User: What surface does this minibinder cover on its target, a putative HAD superfamily hydrolase from Jiangellaceae?

Target: MGLIDVLLLDLDGVVRHYDAAATEAIEKGAGLPPGKLHETVFEPRLLQSVVTGAITRAQWVDRVAAIVGPVAATAWATQRPSVDREVLGLVRRLRTEGLRVCLLTNGTDRVGAELAELRIAGDFDQVFNSAEIGVAKPDLRVFMHVLRVLGVDRSSVLFLDDSAANVRGASAVGMRAHLFTSASDLTDACKTYRLI

Starting binder: MLSKEEERKLLKEVFELVELQEKGEKKKLKKLYKKLVKKVSEESFIYNYVESFKDSVENLNTEESKEFNAFIKEVLKEKLKKLD

Predicted complex (target, then binder):
């Protein structure tokens, strides 16, 4: 058992969720081939540009619109996420007990505003956004940046992310990294390290 | 899965990759990088170390790399020690 100073969480797929079927419904309603909107949004070079801050979220949406049309792009861009209340409940409990809880997200320039709109910005001690840092997960430099800013030992960081590649990146730099598939994975990790 | 011996060998080659980058050994660095990127599974955590040097192969000897290299060498030394 190690001493944990910081819980470091992914945002999307952990704290907030988008309906998996919504992209398919938008494609269908717009007469797009199945998968076309998803492939356009997540094209690797385009995605890398927005999550490293080379382009804004608005520019990302415009480029998607140029391929799939403005109606489908707007429908996708205005989807409302839900907050994972079980995860958030654990975050709030842990912070009340004195644990630092931070986010590390592959995000856009809009992440701060989005957290404020969801009324959860105050639930985290610090938000590390790839678009502001200029480097995204799973690049080892983003994890080094987090460790440098927090000033903590790498083995005192408990990291959960829904991406196996990101978990491997955190593990490679010596964080205690675990794959998140549901709130029970966070609960189990917290029990393992005696945080609850 | 990698055996302890296989892991130790690969981690030592990554350490050599870091040292070649530090020494500015451009041709040797490129050769070793190409060998490792073919050899290491993308699903192995060792791949993350190898991929960190992709840009260094093309853009050697940047001041930004000095802090990162020192960090990675420290982490690699810890992992190698745990395999002993």

Model: It covers a mostly helical, hydrophobic patch formed by target Leu140, Met144, Leu147, Ala172 and Val173, along with Arg141, Arg148, Arg154 and Arg168. The binder reaches it mainly through helices 3 and 4. It has 84 residues, so every higher number belongs to the target. All structures and binding outcomes here are computed, not measured.

User: Does mutating Phe71 to Tyr and Glu78 to Tyr push affinity up or down?

Model: Far down, by prediction. In the starting binder, Phe71 rests against target Met144, Leu147 and Val173, while Glu78 pairs with Arg154. The variant has no reliable pose, but adding a hydroxyl to a greasy site and removing a charge pair could both hurt.

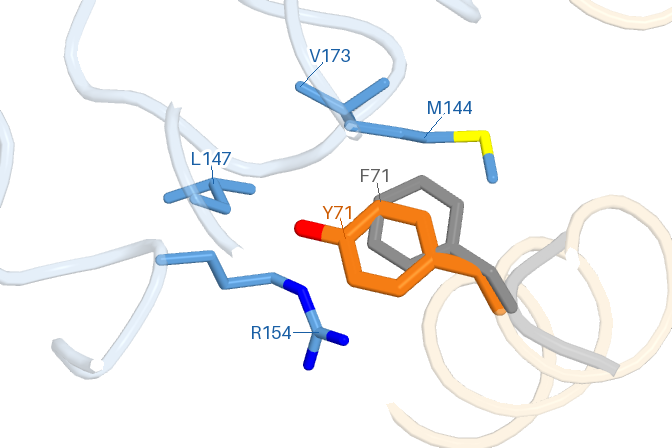
Phe71 to Tyr, with the old side chain gray, the new one orange, and target Met144, Leu147, Arg154 and Val173 blue. The close-ups each come from a single predicted structure, whose polar contacts are dashed; a bond that most other predictions lack is treated as absent in the text.

User: Is the variant with Phe45 to Tyr and Glu78 to Asp a stronger binder?

Model: Yes, it is predicted to be stronger. The ring in helix 3 still lies against target Ala172, and the shorter acid in helix 4 still pairs with Arg154, so the contacts don't explain the gain. Both mutations enter the parent sequence, the best design so far, on which each step builds.

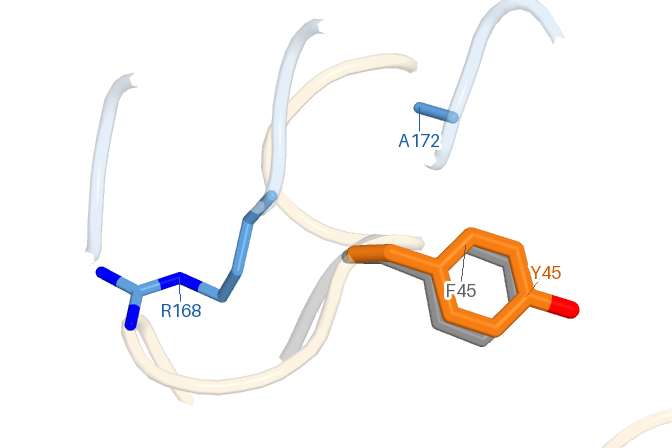
Phe45 to Tyr beside target Arg168 and Ala172.

User: What is the net effect of Phe68 to Leu with Phe71 to Ile?

Model: A large predicted loss in binding. In helix 4, position 68 gives up target Arg141, and position 71 trades Leu147 for Arg154. Both still reach Met144, but smaller aliphatic groups probably cover this patch less well than rings.

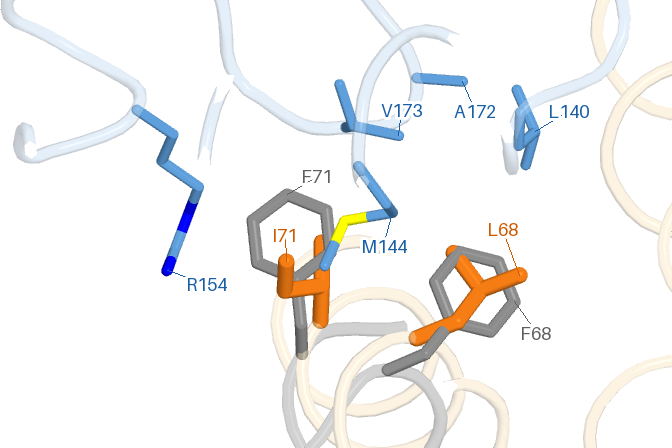
Phe68 to Leu and Phe71 to Ile near target Leu140, Met144 and Val173, with the old binder overlaid on the new pose.

User: Does the variant with Tyr49 to Lys and Val75 to Ile lose affinity?

Model: Yes, a great deal is expected to be lost. Tyr49 normally lies against target Leu140 and Ala172 and hydrogen-bonds to the Ala172 backbone, while Val75 meets Arg154 and Val173. No dependable pose emerges. Lysine may suit that nonpolar spot poorly, though isoleucine could also crowd its neighbours.

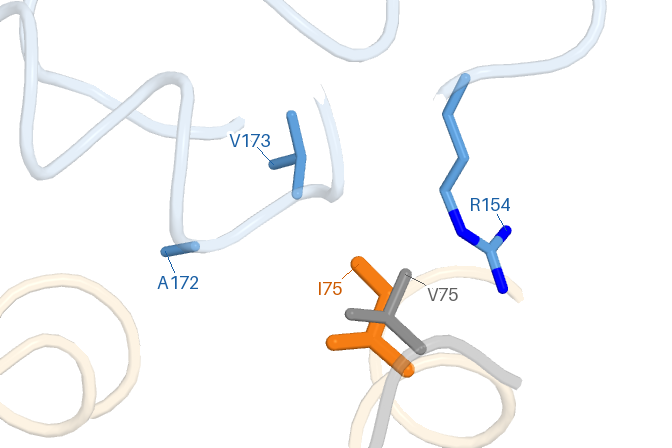
Val75 to Ile beside target Arg154, Ala172 and Val173.

User: Classify Phe71 to Met with Asp78 to Glu as affinity-enhancing, affinity-reducing or neutral.

Model: Strongly affinity-reducing, as modelled. Met71 keeps target Met144 and Val173 but misses Leu147, while Glu78 retains the Arg154 salt bridge. Losing the ring is a plausible cause, although the longer acid may contribute.

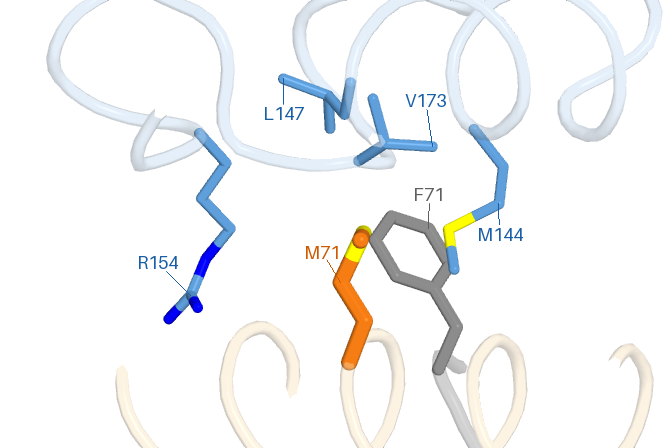
Phe71 to Met among target Met144, Leu147, Arg154 and Val173.

User: Which way does affinity move with Tyr45 to Phe and Lys79 to Phe?

Model: Sharply down, in the prediction. Both positions still touch target Ala172, but Phe79 cannot make the lysine's hydrogen bond to the Ser171 backbone. Binder Ser52 also loses its backbone hydrogen bond to Arg141. These polar losses may matter, as may removing the Tyr45 hydroxyl.

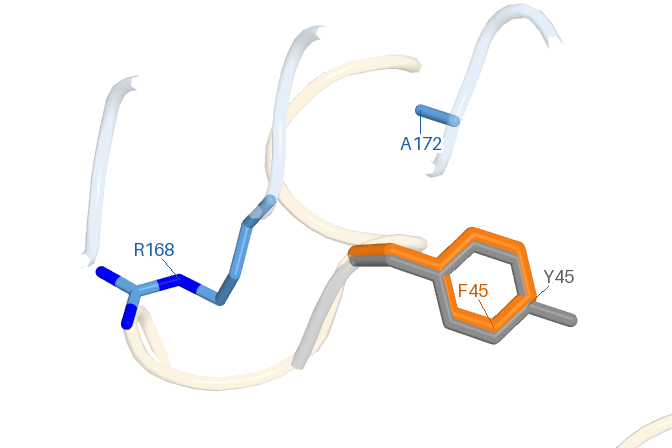
Tyr45 to Phe beside target Arg168 and Ala172.

User: Do Glu43 to Leu and Lys79 to Ala make a stronger binder?

Model: No, a far weaker one is predicted. Loop residue Glu43 has a backbone hydrogen bond to target Arg168 in the parent sequence, and Lys79 bonds to Ser171. The variant cannot be placed reliably, but alanine's inability to replace the lysine's bond is one possible reason.

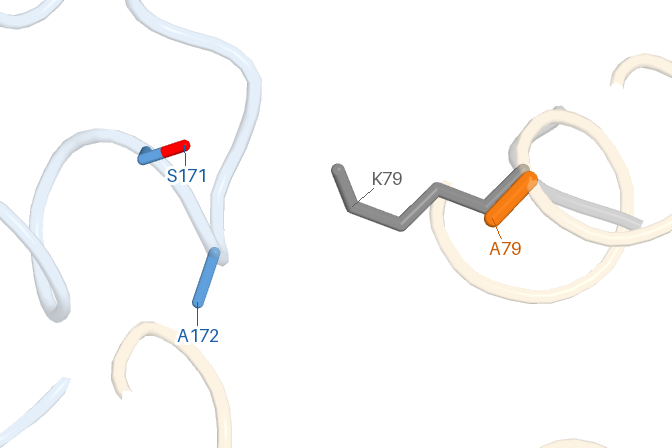
Lys79 to Ala near target Ser171 and Ala172, with the variant overlaid on the earlier pose.

User: What happens to binding overall with Phe68 to Val and Ile72 to His?

Model: A large net loss is computed. Phe68 spans target Leu140, Arg141 and Met144, whereas Ile72 only grazes Leu140. The new pose is uncertain; valine is probably too short, and histidine adds polarity beside a hydrophobic surface.

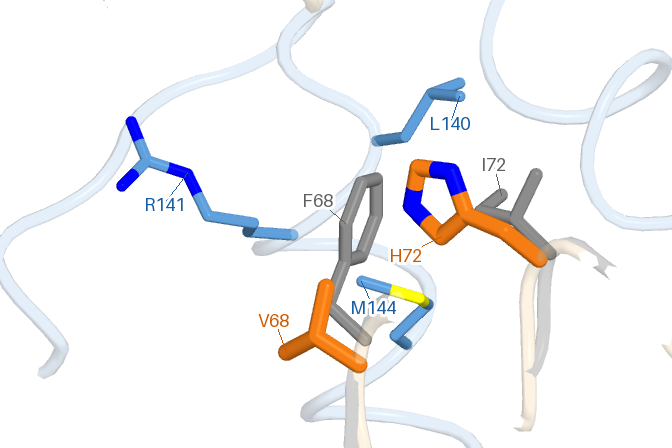
Phe68 to Val and Ile72 to His near target Leu140, Arg141 and Met144.

User: Is affinity lost with Val75 to Ala and Asp78 to Gln?

Model: Yes, the predicted loss is large. Ala75 only brushes target Arg154 and Val173, where valine sits snugly. Gln78 still touches Arg154 but has no charge for a salt bridge, so this stretch of helix 4 seems to lose both packing and attraction.

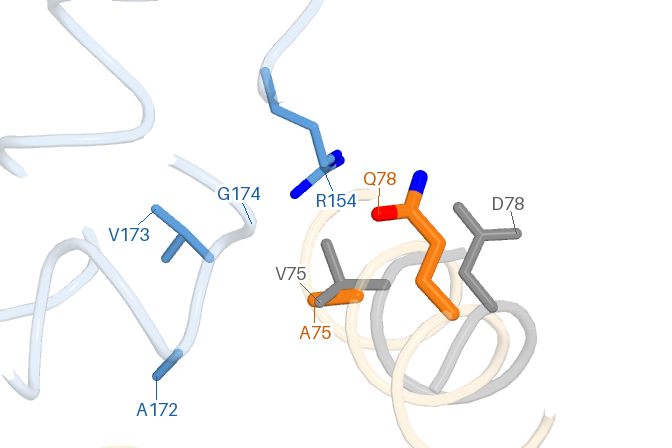
Val75 to Ala and Asp78 to Gln beside target Arg154, Ala172 and Val173.

User: How would you classify Asn48 to Trp with Phe68 to Asp?

Model: Strongly affinity-reducing, by prediction. Trp48 extends the asparagine's contact with target Leu140 to Pro138, Arg168 and Ala172. Asp68 pairs with Arg148 but abandons Leu140 and Arg141. The new contacts apparently cannot offset replacing a ring with a charge, though tryptophan's own effect is unknown.

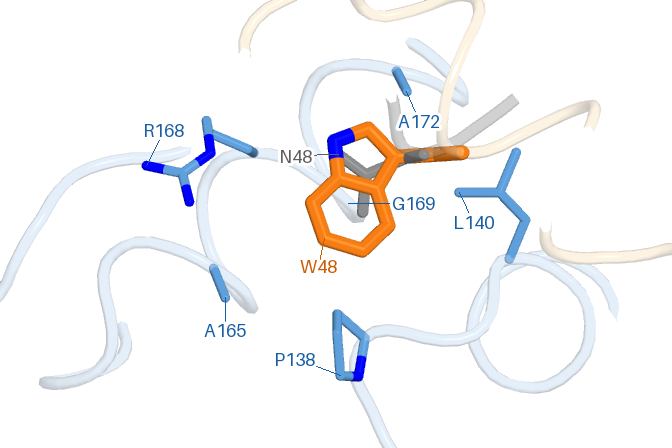
Asn48 to Trp among target Pro138, Leu140, Arg168 and Ala172.

User: Do Phe68 to Trp and Phe71 to Ile send affinity up or down?

Model: Steeply down, as computed. Both phenylalanines around target Met144 are replaced, and no trustworthy pose results. Tryptophan may be too bulky, but Ile71 also appears in an earlier losing step and could account for the drop.

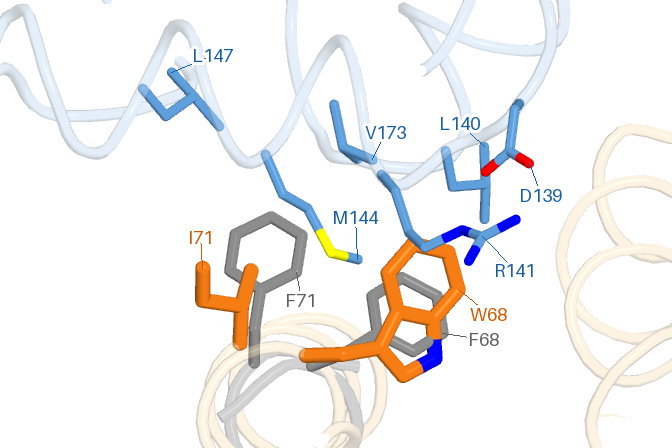
Phe68 to Trp and Phe71 to Ile near target Leu140, Arg141, Met144 and Leu147.

User: Is binding stronger with Asn48 to Tyr and Phe53 to Tyr?

Model: Yes, it is predicted to be stronger. Where Asn48 meets only target Leu140, Tyr48 also covers Pro138, Arg168 and Gly169 and hydrogen-bonds to Arg168. Binder Glu43 loses its Arg168 bond, and Lys79 its Ala172 contact. Position 53 has no steady target contact before or after, so Tyr48 is the likelier contributor, though it isn't tested alone. Both mutations join the parent sequence.

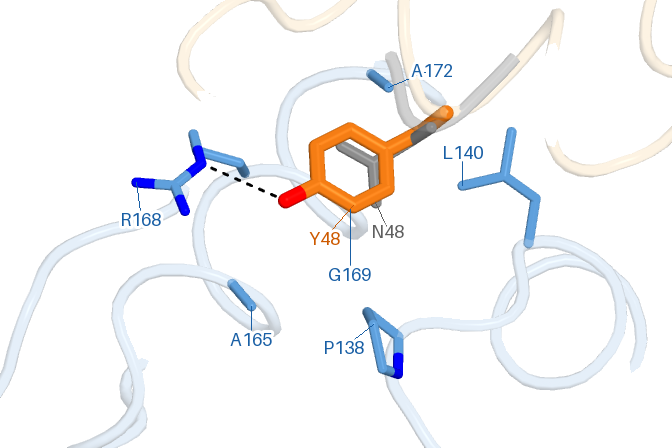
Asn48 to Tyr among target Pro138, Leu140, Arg168 and Gly169.

User: What is the net effect of Glu42 to Lys and Tyr48 to Glu?

Model: A net loss in modelled binding. Loop position 42 keeps its backbone hydrogen bond to target Arg168. Glu48 forms a salt bridge with that arginine but leaves Pro138. The ring's coverage may be worth more than the charge pair, or Lys42 may be unwelcome near an arginine.

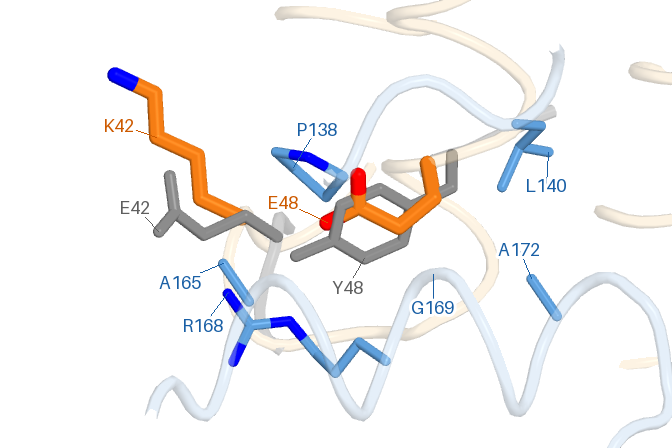
Tyr48 to Glu and Glu42 to Lys near target Pro138, Leu140 and Arg168.

User: Does Val37 to Met with Glu64 to Asp cost affinity?

Model: No, predicted affinity is about the same. Position 37 in helix 2 has no steady target contact either way, and shortening loop residue 64 removes only a glancing touch on target Arg141. The parent sequence stays unchanged.

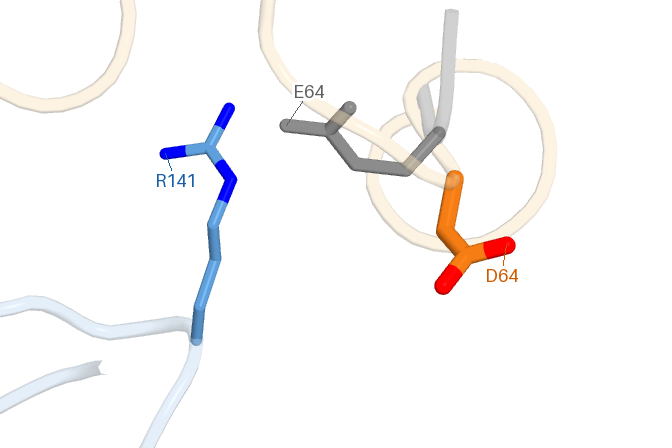
Glu64 to Asp near target Arg141.

User: Is Asn59 to Gly with Glu74 to Asp enhancing, reducing or neutral?

Model: Roughly neutral, by prediction. Neither residue at loop position 59 engages the target steadily. Position 74 exchanges a backbone hydrogen bond to target Arg154 for a salt bridge, perhaps adding little because Asp78 already pairs there. Neither mutation is kept.

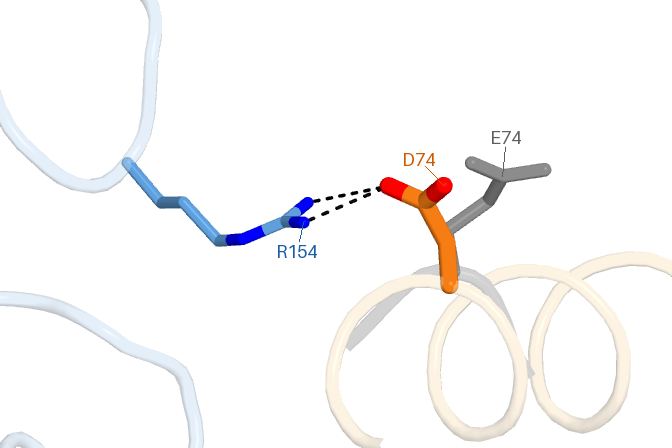
Glu74 to Asp beside target Arg154.

User: Does affinity rise or fall with Glu43 to Gln and Phe68 to Ile?

Model: It is expected to fall a long way. Gln43 makes fuller contact with target Arg168, but Ile68 loses Leu140, and binder Ser52 loses its bond to Arg141. This suggests that hydrophobicity alone cannot replace phenylalanine's shape.

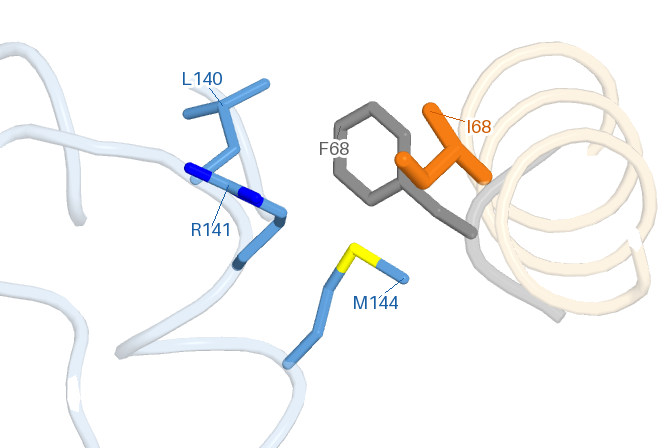
Phe68 to Ile beside target Leu140, Arg141 and Met144.

User: Do Tyr49 to Val and Val75 to Gln strengthen binding?

Model: No, predicted binding is far weaker. Val49 only skims target Leu140 and loses Ala172, including the backbone hydrogen bond, while Gln75 leaves Arg154 and Val173. The binder shifts, and new hydrogen bonds from its Ser52 and Glu64 apparently fail to compensate.

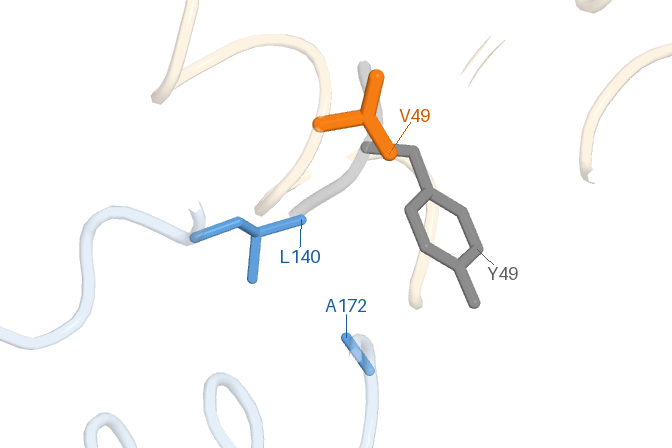
Tyr49 to Val beside target Leu140 and Ala172.

User: Which design is best overall, and what does this target want?

Model: The best carries Phe45 to Tyr, Asn48 to Tyr, Phe53 to Tyr and Glu78 to Asp. It is predicted to bind far better than the start, with a confidently modelled interface.

Final binder: MLSKEEERKLLKEVFELVELQEKGEKKKLKKLYKKLVKKVSEESYIYYYVESYKDSVENLNTEESKEFNAFIKEVLKDKLKKLD

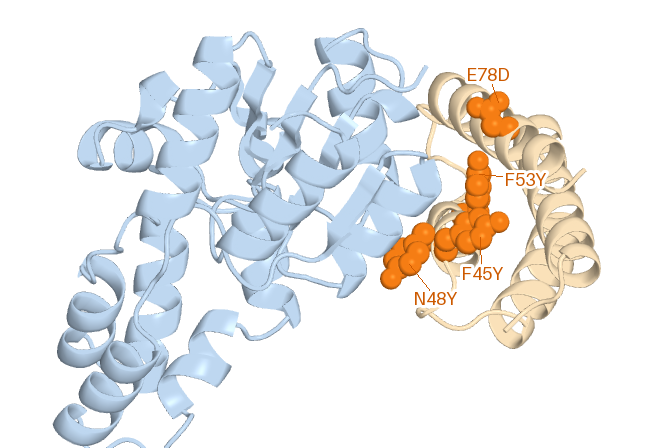
The final complex, with the target pale blue, the binder pale orange and side chains that differ from the start as orange spheres.

The predictions favor an aromatic core, although paired mutations leave individual contributions uncertain. On binder helix 4, that means Phe68 and Phe71 around target Met144, with compact Val75 against Val173. On helix 3, it means Tyr45 and Tyr49 over target Ala172, and Tyr48 reaching from Pro138 to Arg168. At the edges, they favor acids facing arginines, with binder Glu67 at Arg148 and Asp78 at Arg154, plus Lys79 donating a hydrogen bond to the Ser171 backbone.

They disfavor replacing the rings at 49, 68 and 71, altering Val75, removing the charge at 78 or 79, and trading aromatic coverage for an extra salt bridge.